# Fitting a nanobody to a DUF4325 protein

A tryptophan sits in a loop of the target, a DUF4325 domain-containing protein from Sphingobacteriaceae, and the starting nanobody gathers around its broad aromatic side chain.

Target sequence: MDLMISQVIDGNTAIAPSKGESVHEKIKQALIDQETVILDFTGMELMTTAFLNSAIGQLYAEFSTELLRDKLKIKWISQSDAVLLKKVTDTAKIYFANPADFEGNINERING

Starting nanobody: EVQLVESGGGLVQAGGSLRLSCVASGITIDDDQMAWYRQPPGNERDWVATIQGGDTKYADSVKGRFTVSRDNAKNTLYLQMNSLEPEDTATYYCWDALDNIWGQGTLVTVSS

The two are predicted to dock like this:
């Protein structure tokens, strides 16, 4: 499935986390349906880490790094935006370190 | 883990040709956005060419002389450099947009 970010958010500036949530939900649904997603960055003029974290970073809470690398592709991203995306995804990987074992960490905090 | 390894650089006389290769591992590069950059001695890294799917873009300084392409079966990106000039002397780098990963570079020296 090809997702043009500018069409999903109806604009060329990707600042607000709420616009990121719109992109996130479309990616998530396609991944649940076992589709490959291609995010198209054509026409984007401004992107923030807040938007990118909401759209992409939060996916690491629900999907493995291996699945996302295989099923979530990008095209026409600027080098400067690729730097921002890398920072967001690296941070998300650390924060969600083991999403498949999330229950174990919560149980230890609650019971301790 | 993603690795990019460039090769094919060397010493060539002005007017000559070289083909650079960039072998990717840890990913399948199919329709991924990738690019070539170059860093002349004592200068900053400059954009040379980008490939995304079947589409290509070139810096004005190399249009008509350089051709970027890829072979998905070999997971390899190429840069065909024709009509080389001394000003093309640089270390050439392969870049992958998805992971913002650079290769180690391959040196091209064009003698007058």
């Amino acid at each position: 499935m090809d997702l043009m970010i500018s069409q999903v958010i109806d604009g060329n500036t990707a600042i607000a986390p709420s616009k990121g949530e719109s992109v996130h939900e479309k990616i998530k649904q396609a991944l649940i349906d076992q589709e490959t997603v291609i995010l198209d960055f054509t026409g984007m003029e401004l992107m923030t880490t807040a938007f990118l974290n909401s759209a992409i970073g939060q996916l690491y809470a629900e999907f493995s790094t291996e699945l996302l690398r295989d099923k979530l592709k990008i095209k026409w991203i600027s080098q400067s935006d690729a730097v921002l995306l890398k920072k967001v995804t690296d941070t998300a990987k650390i924060y969600f370190a083991n999403p498949a074992d999330f229950e174990g960490n919560i149980n230890e905090r609650i019971n301790g | 883990e993603v690795q990019l390894v460039e090769s094919g650089g060397g010493l060539v006389q002005a007017g000559g040709s070289l083909r650079l290769s960039c072998v990717a591992s840890g990913i399948t590069i199919d329709d991924d956005q990738m690019a070539w950059y170059r860093q002349p001695p004592g200068n900053e890294r400059d954009w040379v060419a980008t490939i995304q799917g079947g589409d290509t873009k070139y810096a004005d300084s190399v249009k008509g002389r350089f051709t970027v392409s890829r072979d998905n079966a070999k997971n390899t990106l190429y840069l065909q450099m024709n009509s080389l000039e001394p000003e093309d002397t640089a270390t050439y780098y392969c870049w992958d947009a998805l992971d913002n990963i650079w290769g180690q570079g391959t040196l091209v020296t064009v003698s007058s």

All structures and binding changes here are computed, not measured. Numbering is sequential along each chain rather than by an antibody scheme. Each variant mutates the binder's best design so far, the incumbent, and replaces it only if predicted to bind better.

## CDR3 and the target's helices

Binder A97 grazes target I74 and I77, while binder D99 forms a salt bridge with target R69. Where does the A97Q, D99S variant stand relative to the starting design?

Prediction: Behind it. No reliable pose emerges, so neither mutation can be singled out.

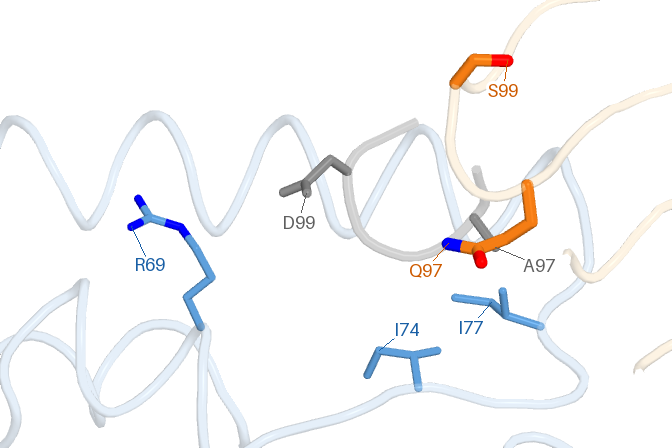
A97Q and D99S with target R69, I74 and I77, showing old side chains in gray, new ones in orange and target residues in blue. Each close-up shows one of several predicted models, with close polar atoms joined by dashes; only those that persist from model to model count as bonds in the text.

Would A97N alone, replacing that alanine beside target I74 and I77, make the nanobody bind any differently?

Prediction: Yes, more weakly. The pose is again uncertain, but there may be little room for more than alanine's methyl group.

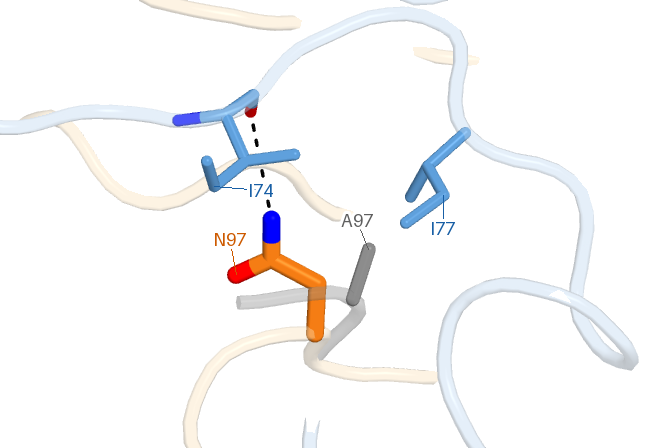
A97N with target I74 and I77.

Binder L98 brushes target R69, L72 and I74. What should we expect from L98I?

Prediction: Likely comparable binding. Isoleucine rests against target I74, and binder N100 shifts from target K86 to V83. Rebranching a side chain of the same size apparently gains little, and L98 stays.

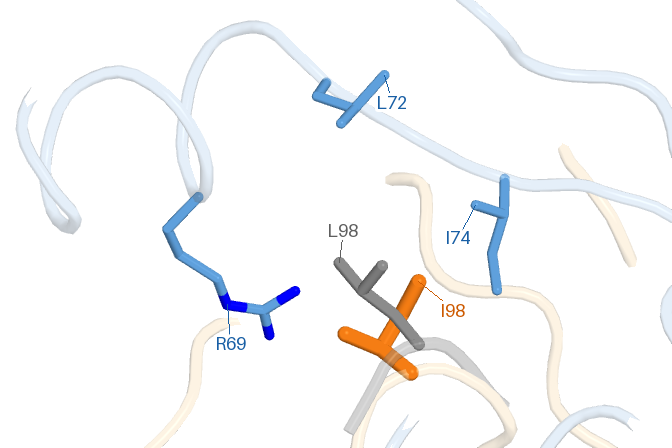
L98I with target R69, L72 and I74.

Binder D99 pairs with target R69, and binder N100 leans on target K86. Before D99E and N100E go on an order sheet together, do they hurt binding?

Prediction: No, they help greatly, and both are carried forward. E99 forms salt bridges with target R69 and K86. E100 hydrogen-bonds to target Q79 and lies along A82, V83 and K86. Longer reach and added negative charge plausibly suit this basic patch, though this variant cannot divide the credit.

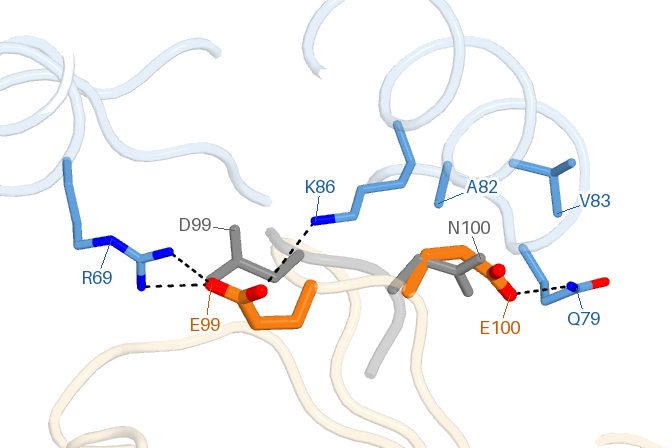
D99E and N100E with target R69, Q79, A82, V83 and K86.

## Around target W76

Binder T50 sits against target W76. True or false: the T50L variant binds less tightly than the incumbent?

Prediction: True. Leucine still meets the tryptophan, so the contacts do not explain the loss. Its extra bulk may fit poorly.

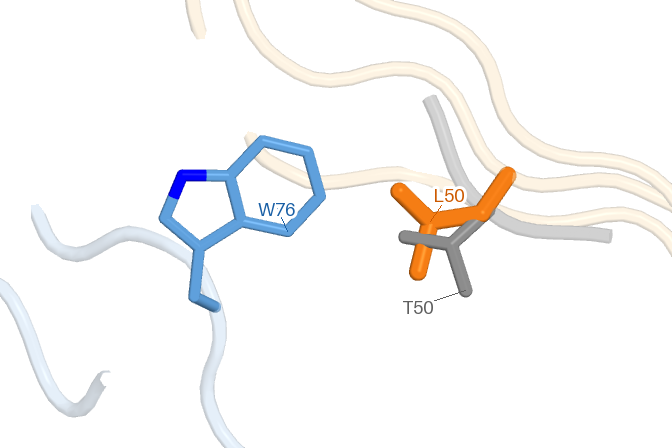
T50L with target W76.

Binder Q33 touches target W76 and I77 and hydrogen-bonds to their backbone. Is binding preserved, improved or reduced following Q33E?

Prediction: Improved, making this the incumbent. E33 keeps those hydrogen bonds and now packs against target K75 and W76. Binder D30 gains a backbone hydrogen bond with target K73, which binder D31 also contacts, while binder Q52 leaves target W76. The nearby lysines probably favor an acid of glutamine's shape.

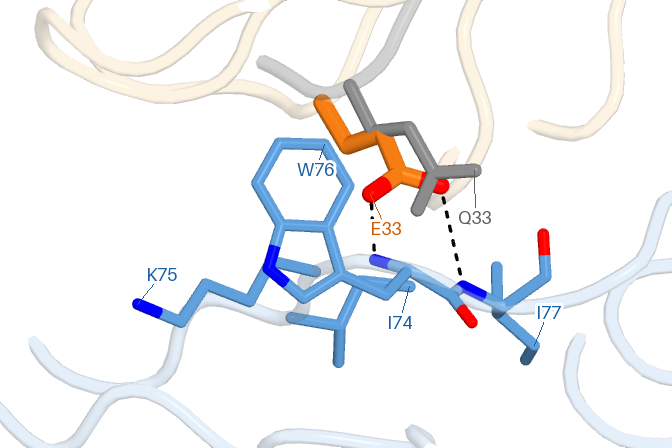
Q33E with target I74, K75, W76 and I77.

Binder K57 lies against target W76, and binder E99 bridges target R69 and K86. Where does K57Y with E99L stand against the incumbent?

Prediction: Far behind, with no dependable pose. Leucine cannot form salt bridges, which is a plausible cost, but the tyrosine may also contribute.

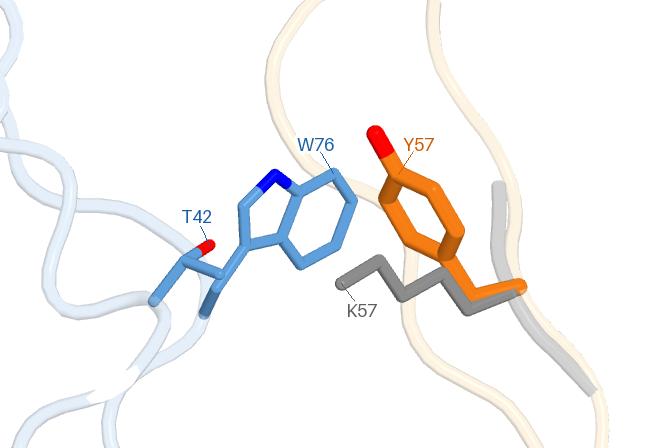
K57Y with target T42 and W76, the variant overlaid on the earlier design's pose.

Binder Q52 contacts target K75. Would Q52V change how well the nanobody binds?

Prediction: Yes, it binds more weakly. Valine touches target K75 and W76, but binder D30, D31 and D32 all lose interactions with target K73. Local packing seems to come at the expense of CDR1's polar network.

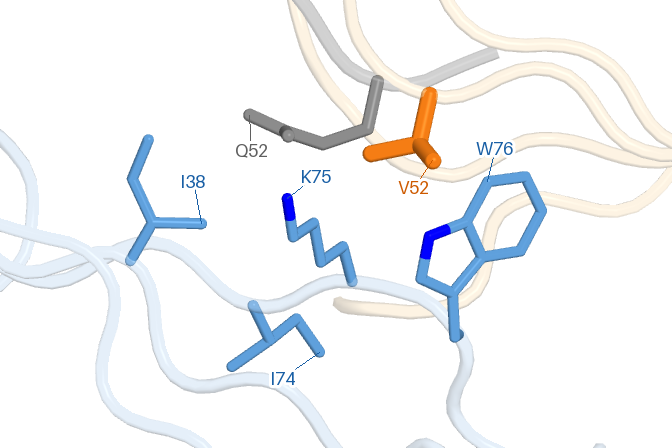
Q52V with target I38, I74, K75 and W76.

## Target R69 and the neighboring strand

Binder D32 forms salt bridges with target R69 and K73. What is the expected outcome of D32Y?

Prediction: Likely severely impaired binding. Tyrosine finds no lasting partner. Binder T28 loses its backbone hydrogen bond with target R69, and binder D30 and D31 release target K73. Added packing at target W76 and I77 does not compensate, suggesting that the aspartate anchors CDR1.

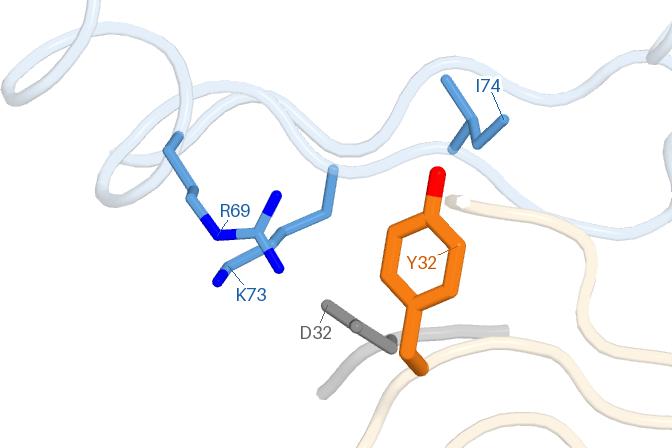
D32Y with target R69, K73 and I74.

Binder W95 covers target Q79 and A82, and binder L98 meets target I74. Would combining W95Y and L98A hurt binding?

Prediction: Yes, binding suffers badly, and no trustworthy pose remains. Both mutations shrink a side chain and may remove nonpolar packing, but their effects cannot be separated.

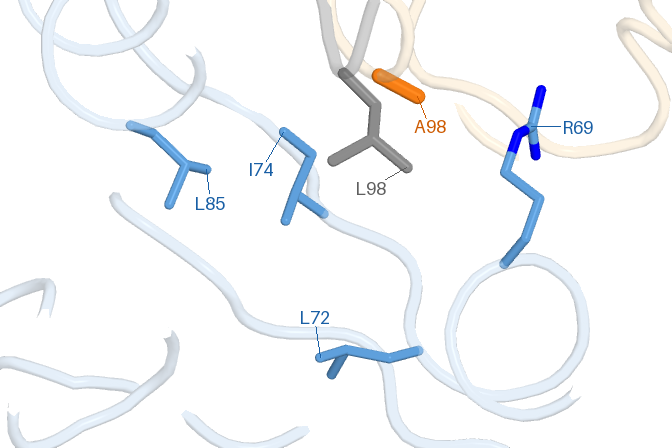
L98A with target R69, L72, I74 and L85, the variant overlaid on the earlier design's pose.

Binder E99 reaches both target R69 and K86. True or false: E99D loosens binding?

Prediction: False; binding is roughly equal, and E99 stays. Aspartate keeps only the bridge to target R69. The other bridge thus looks dispensable, which points to N100E as the main source of the earlier joint gain.

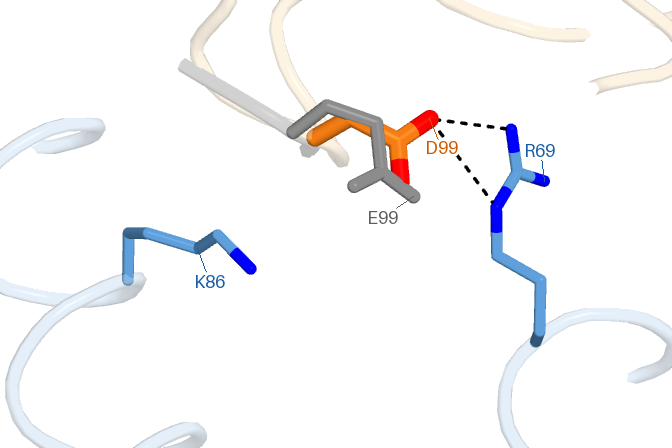
E99D with target R69 and K86.

Return to binder D32, paired with target R69 and K73. Does D32W preserve, improve or reduce binding?

Prediction: It reduces binding sharply. Tryptophan touches both partners but cannot pair with their charges. Binder D30 also loses its hydrogen bond with target K73, and binder L98 its packing against target I74. As with tyrosine, aromatic bulk seems a poor substitute for a small acid.

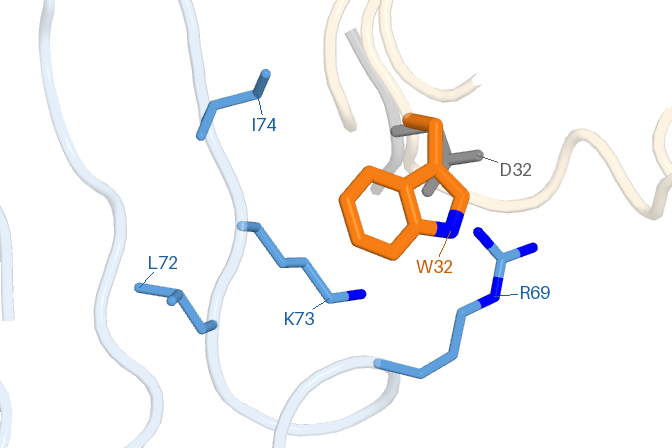
D32W with target R69, L72, K73 and I74.

Binder L98 rests on target I74. Where does L98W place the nanobody relative to the incumbent?

Prediction: Ahead, and W98 is carried forward. Its rings span target R69, L72, I74, L85 and T89, although binder T28 loses its backbone hydrogen bond with R69. Tryptophan probably fills a largely hydrophobic patch that leucine and isoleucine only partly cover.

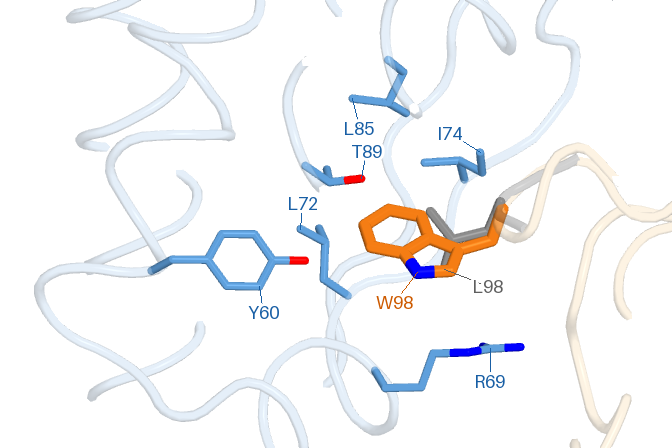
L98W with target Y60, R69, L72, I74, L85 and T89.

Binder I27 only skims target R69. What outcome would you expect from I27F?

Prediction: Likely comparable binding, so I27 remains. Phenylalanine is just as peripheral, which may be why it matters little. Binder D31 loses contact with target K73 at no evident cost.

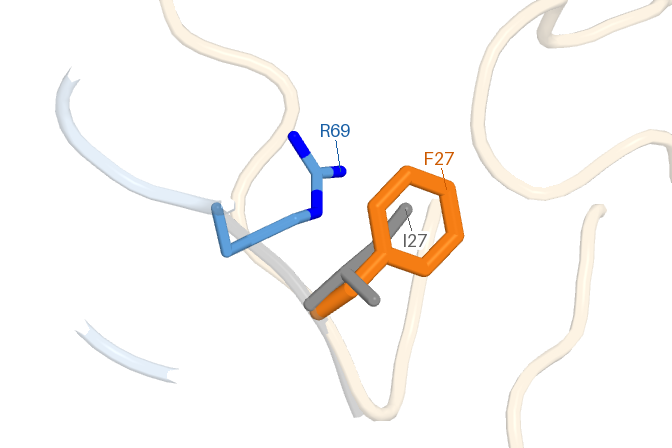
I27F with target R69.

Binder D31 packs against target K73. Before ordering D31N, should we expect it to harm binding?

Prediction: No, it is essentially neutral, and D31 stays. Asparagine keeps the contact, though binder W98 slips off target L72. Charge appears unnecessary at this position.

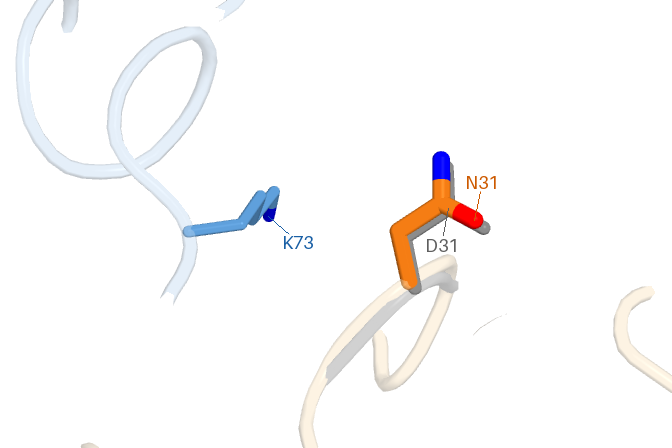
D31N with target K73.

## Along the target helix from Q79 to T89

Binder A97 lightly touches target I74, I77 and A82. True or false: the A97W variant binds less tightly than the incumbent?

Prediction: True, by a wide margin. W97 settles on target I74 and L85, while binder W98 loses both, along with target L72. Gains elsewhere, including a salt bridge from binder D31 to target K73, do not make up for this. The adjacent tryptophans probably compete for one patch.

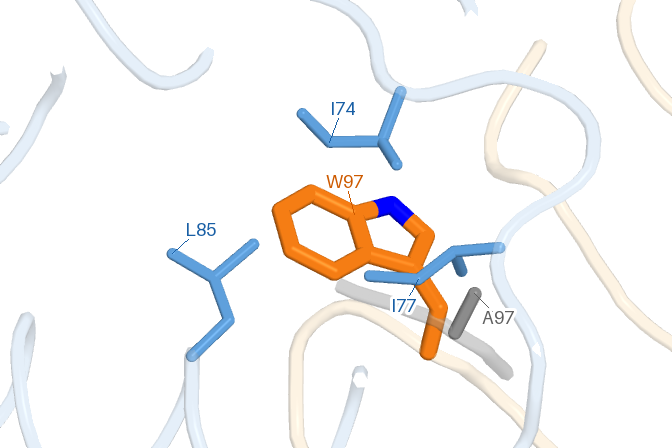
A97W with target I74, I77 and L85.

Consider the same alanine, close to target I74, I77 and A82. Is binding preserved, improved or reduced by A97P?

Prediction: Reduced. Proline presses on target I77, but binder D31 loses target K73 and binder W98 loses target T89. Its ring may crowd this tight spot or bend the loop.

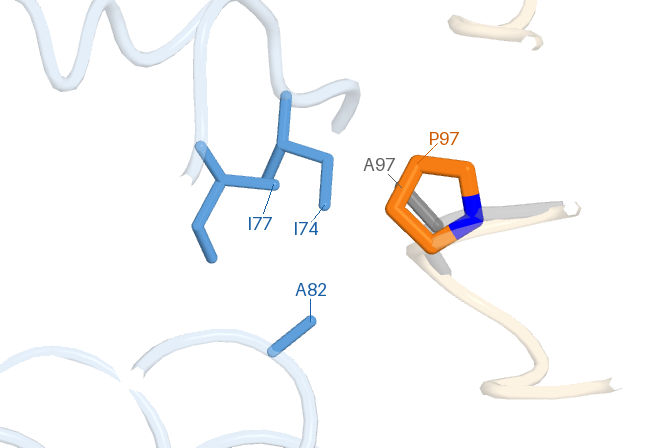
A97P with target I74, I77 and A82.

Binder E100 hydrogen-bonds to target Q79 and lies along A82, V83 and K86. Would E100Y make any difference to binding?

Prediction: Yes, it weakens binding. Tyrosine retains all these interactions, so the contacts offer no explanation. Losing negative charge near target K86 is one possibility.

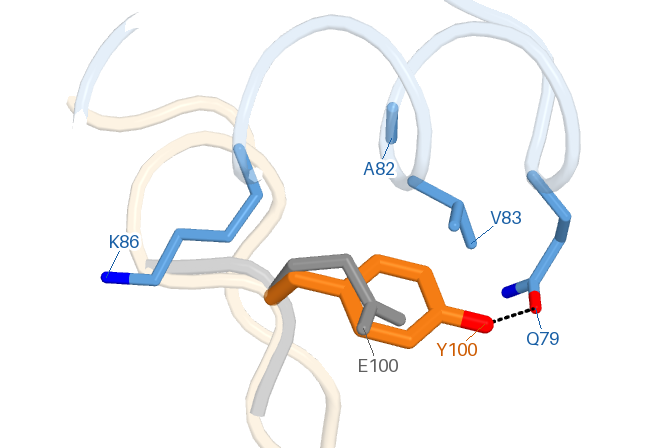
E100Y with target Q79, A82, V83 and K86.

## The whole interface

The best design carries Q33E, L98W, D99E and N100E. It is predicted to bind far better than the start, with a confidently modelled interface.

Final nanobody: EVQLVESGGGLVQAGGSLRLSCVASGITIDDDEMAWYRQPPGNERDWVATIQGGDTKYADSVKGRFTVSRDNAKNTLYLQMNSLEPEDTATYYCWDAWEEIWGQGTLVTVSS

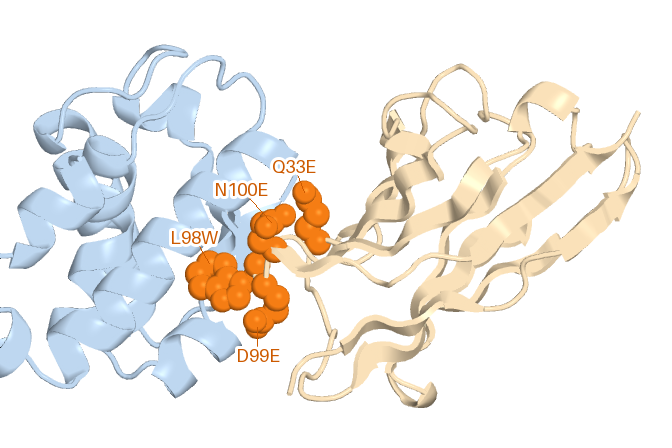
The final complex, with the target pale blue, the binder pale orange and side chains that differ from the start as orange spheres.

The predictions favor acids facing this target's basic residues, around a hydrophobic center. In the binder, that means D32 paired with target R69 and K73, E33 at the backbone of target W76 and I77, and E100 between target Q79 and K86. Either acid serves at binder position 99, while position 31 needs no charge.

They also favor a large aromatic at binder position 98, over target L72, I74, L85 and T89, with a small alanine beside it at 97. Near target W76, the binder's polar T50 and Q52 fare better than the hydrophobic replacements tried. Binder W95 and K57 supply packing, though neither is tested alone.

For predicted binding, avoid enlarging binder A97 or trading D32 or E100 for an aromatic, and be wary of any new contact that costs neighboring residues theirs.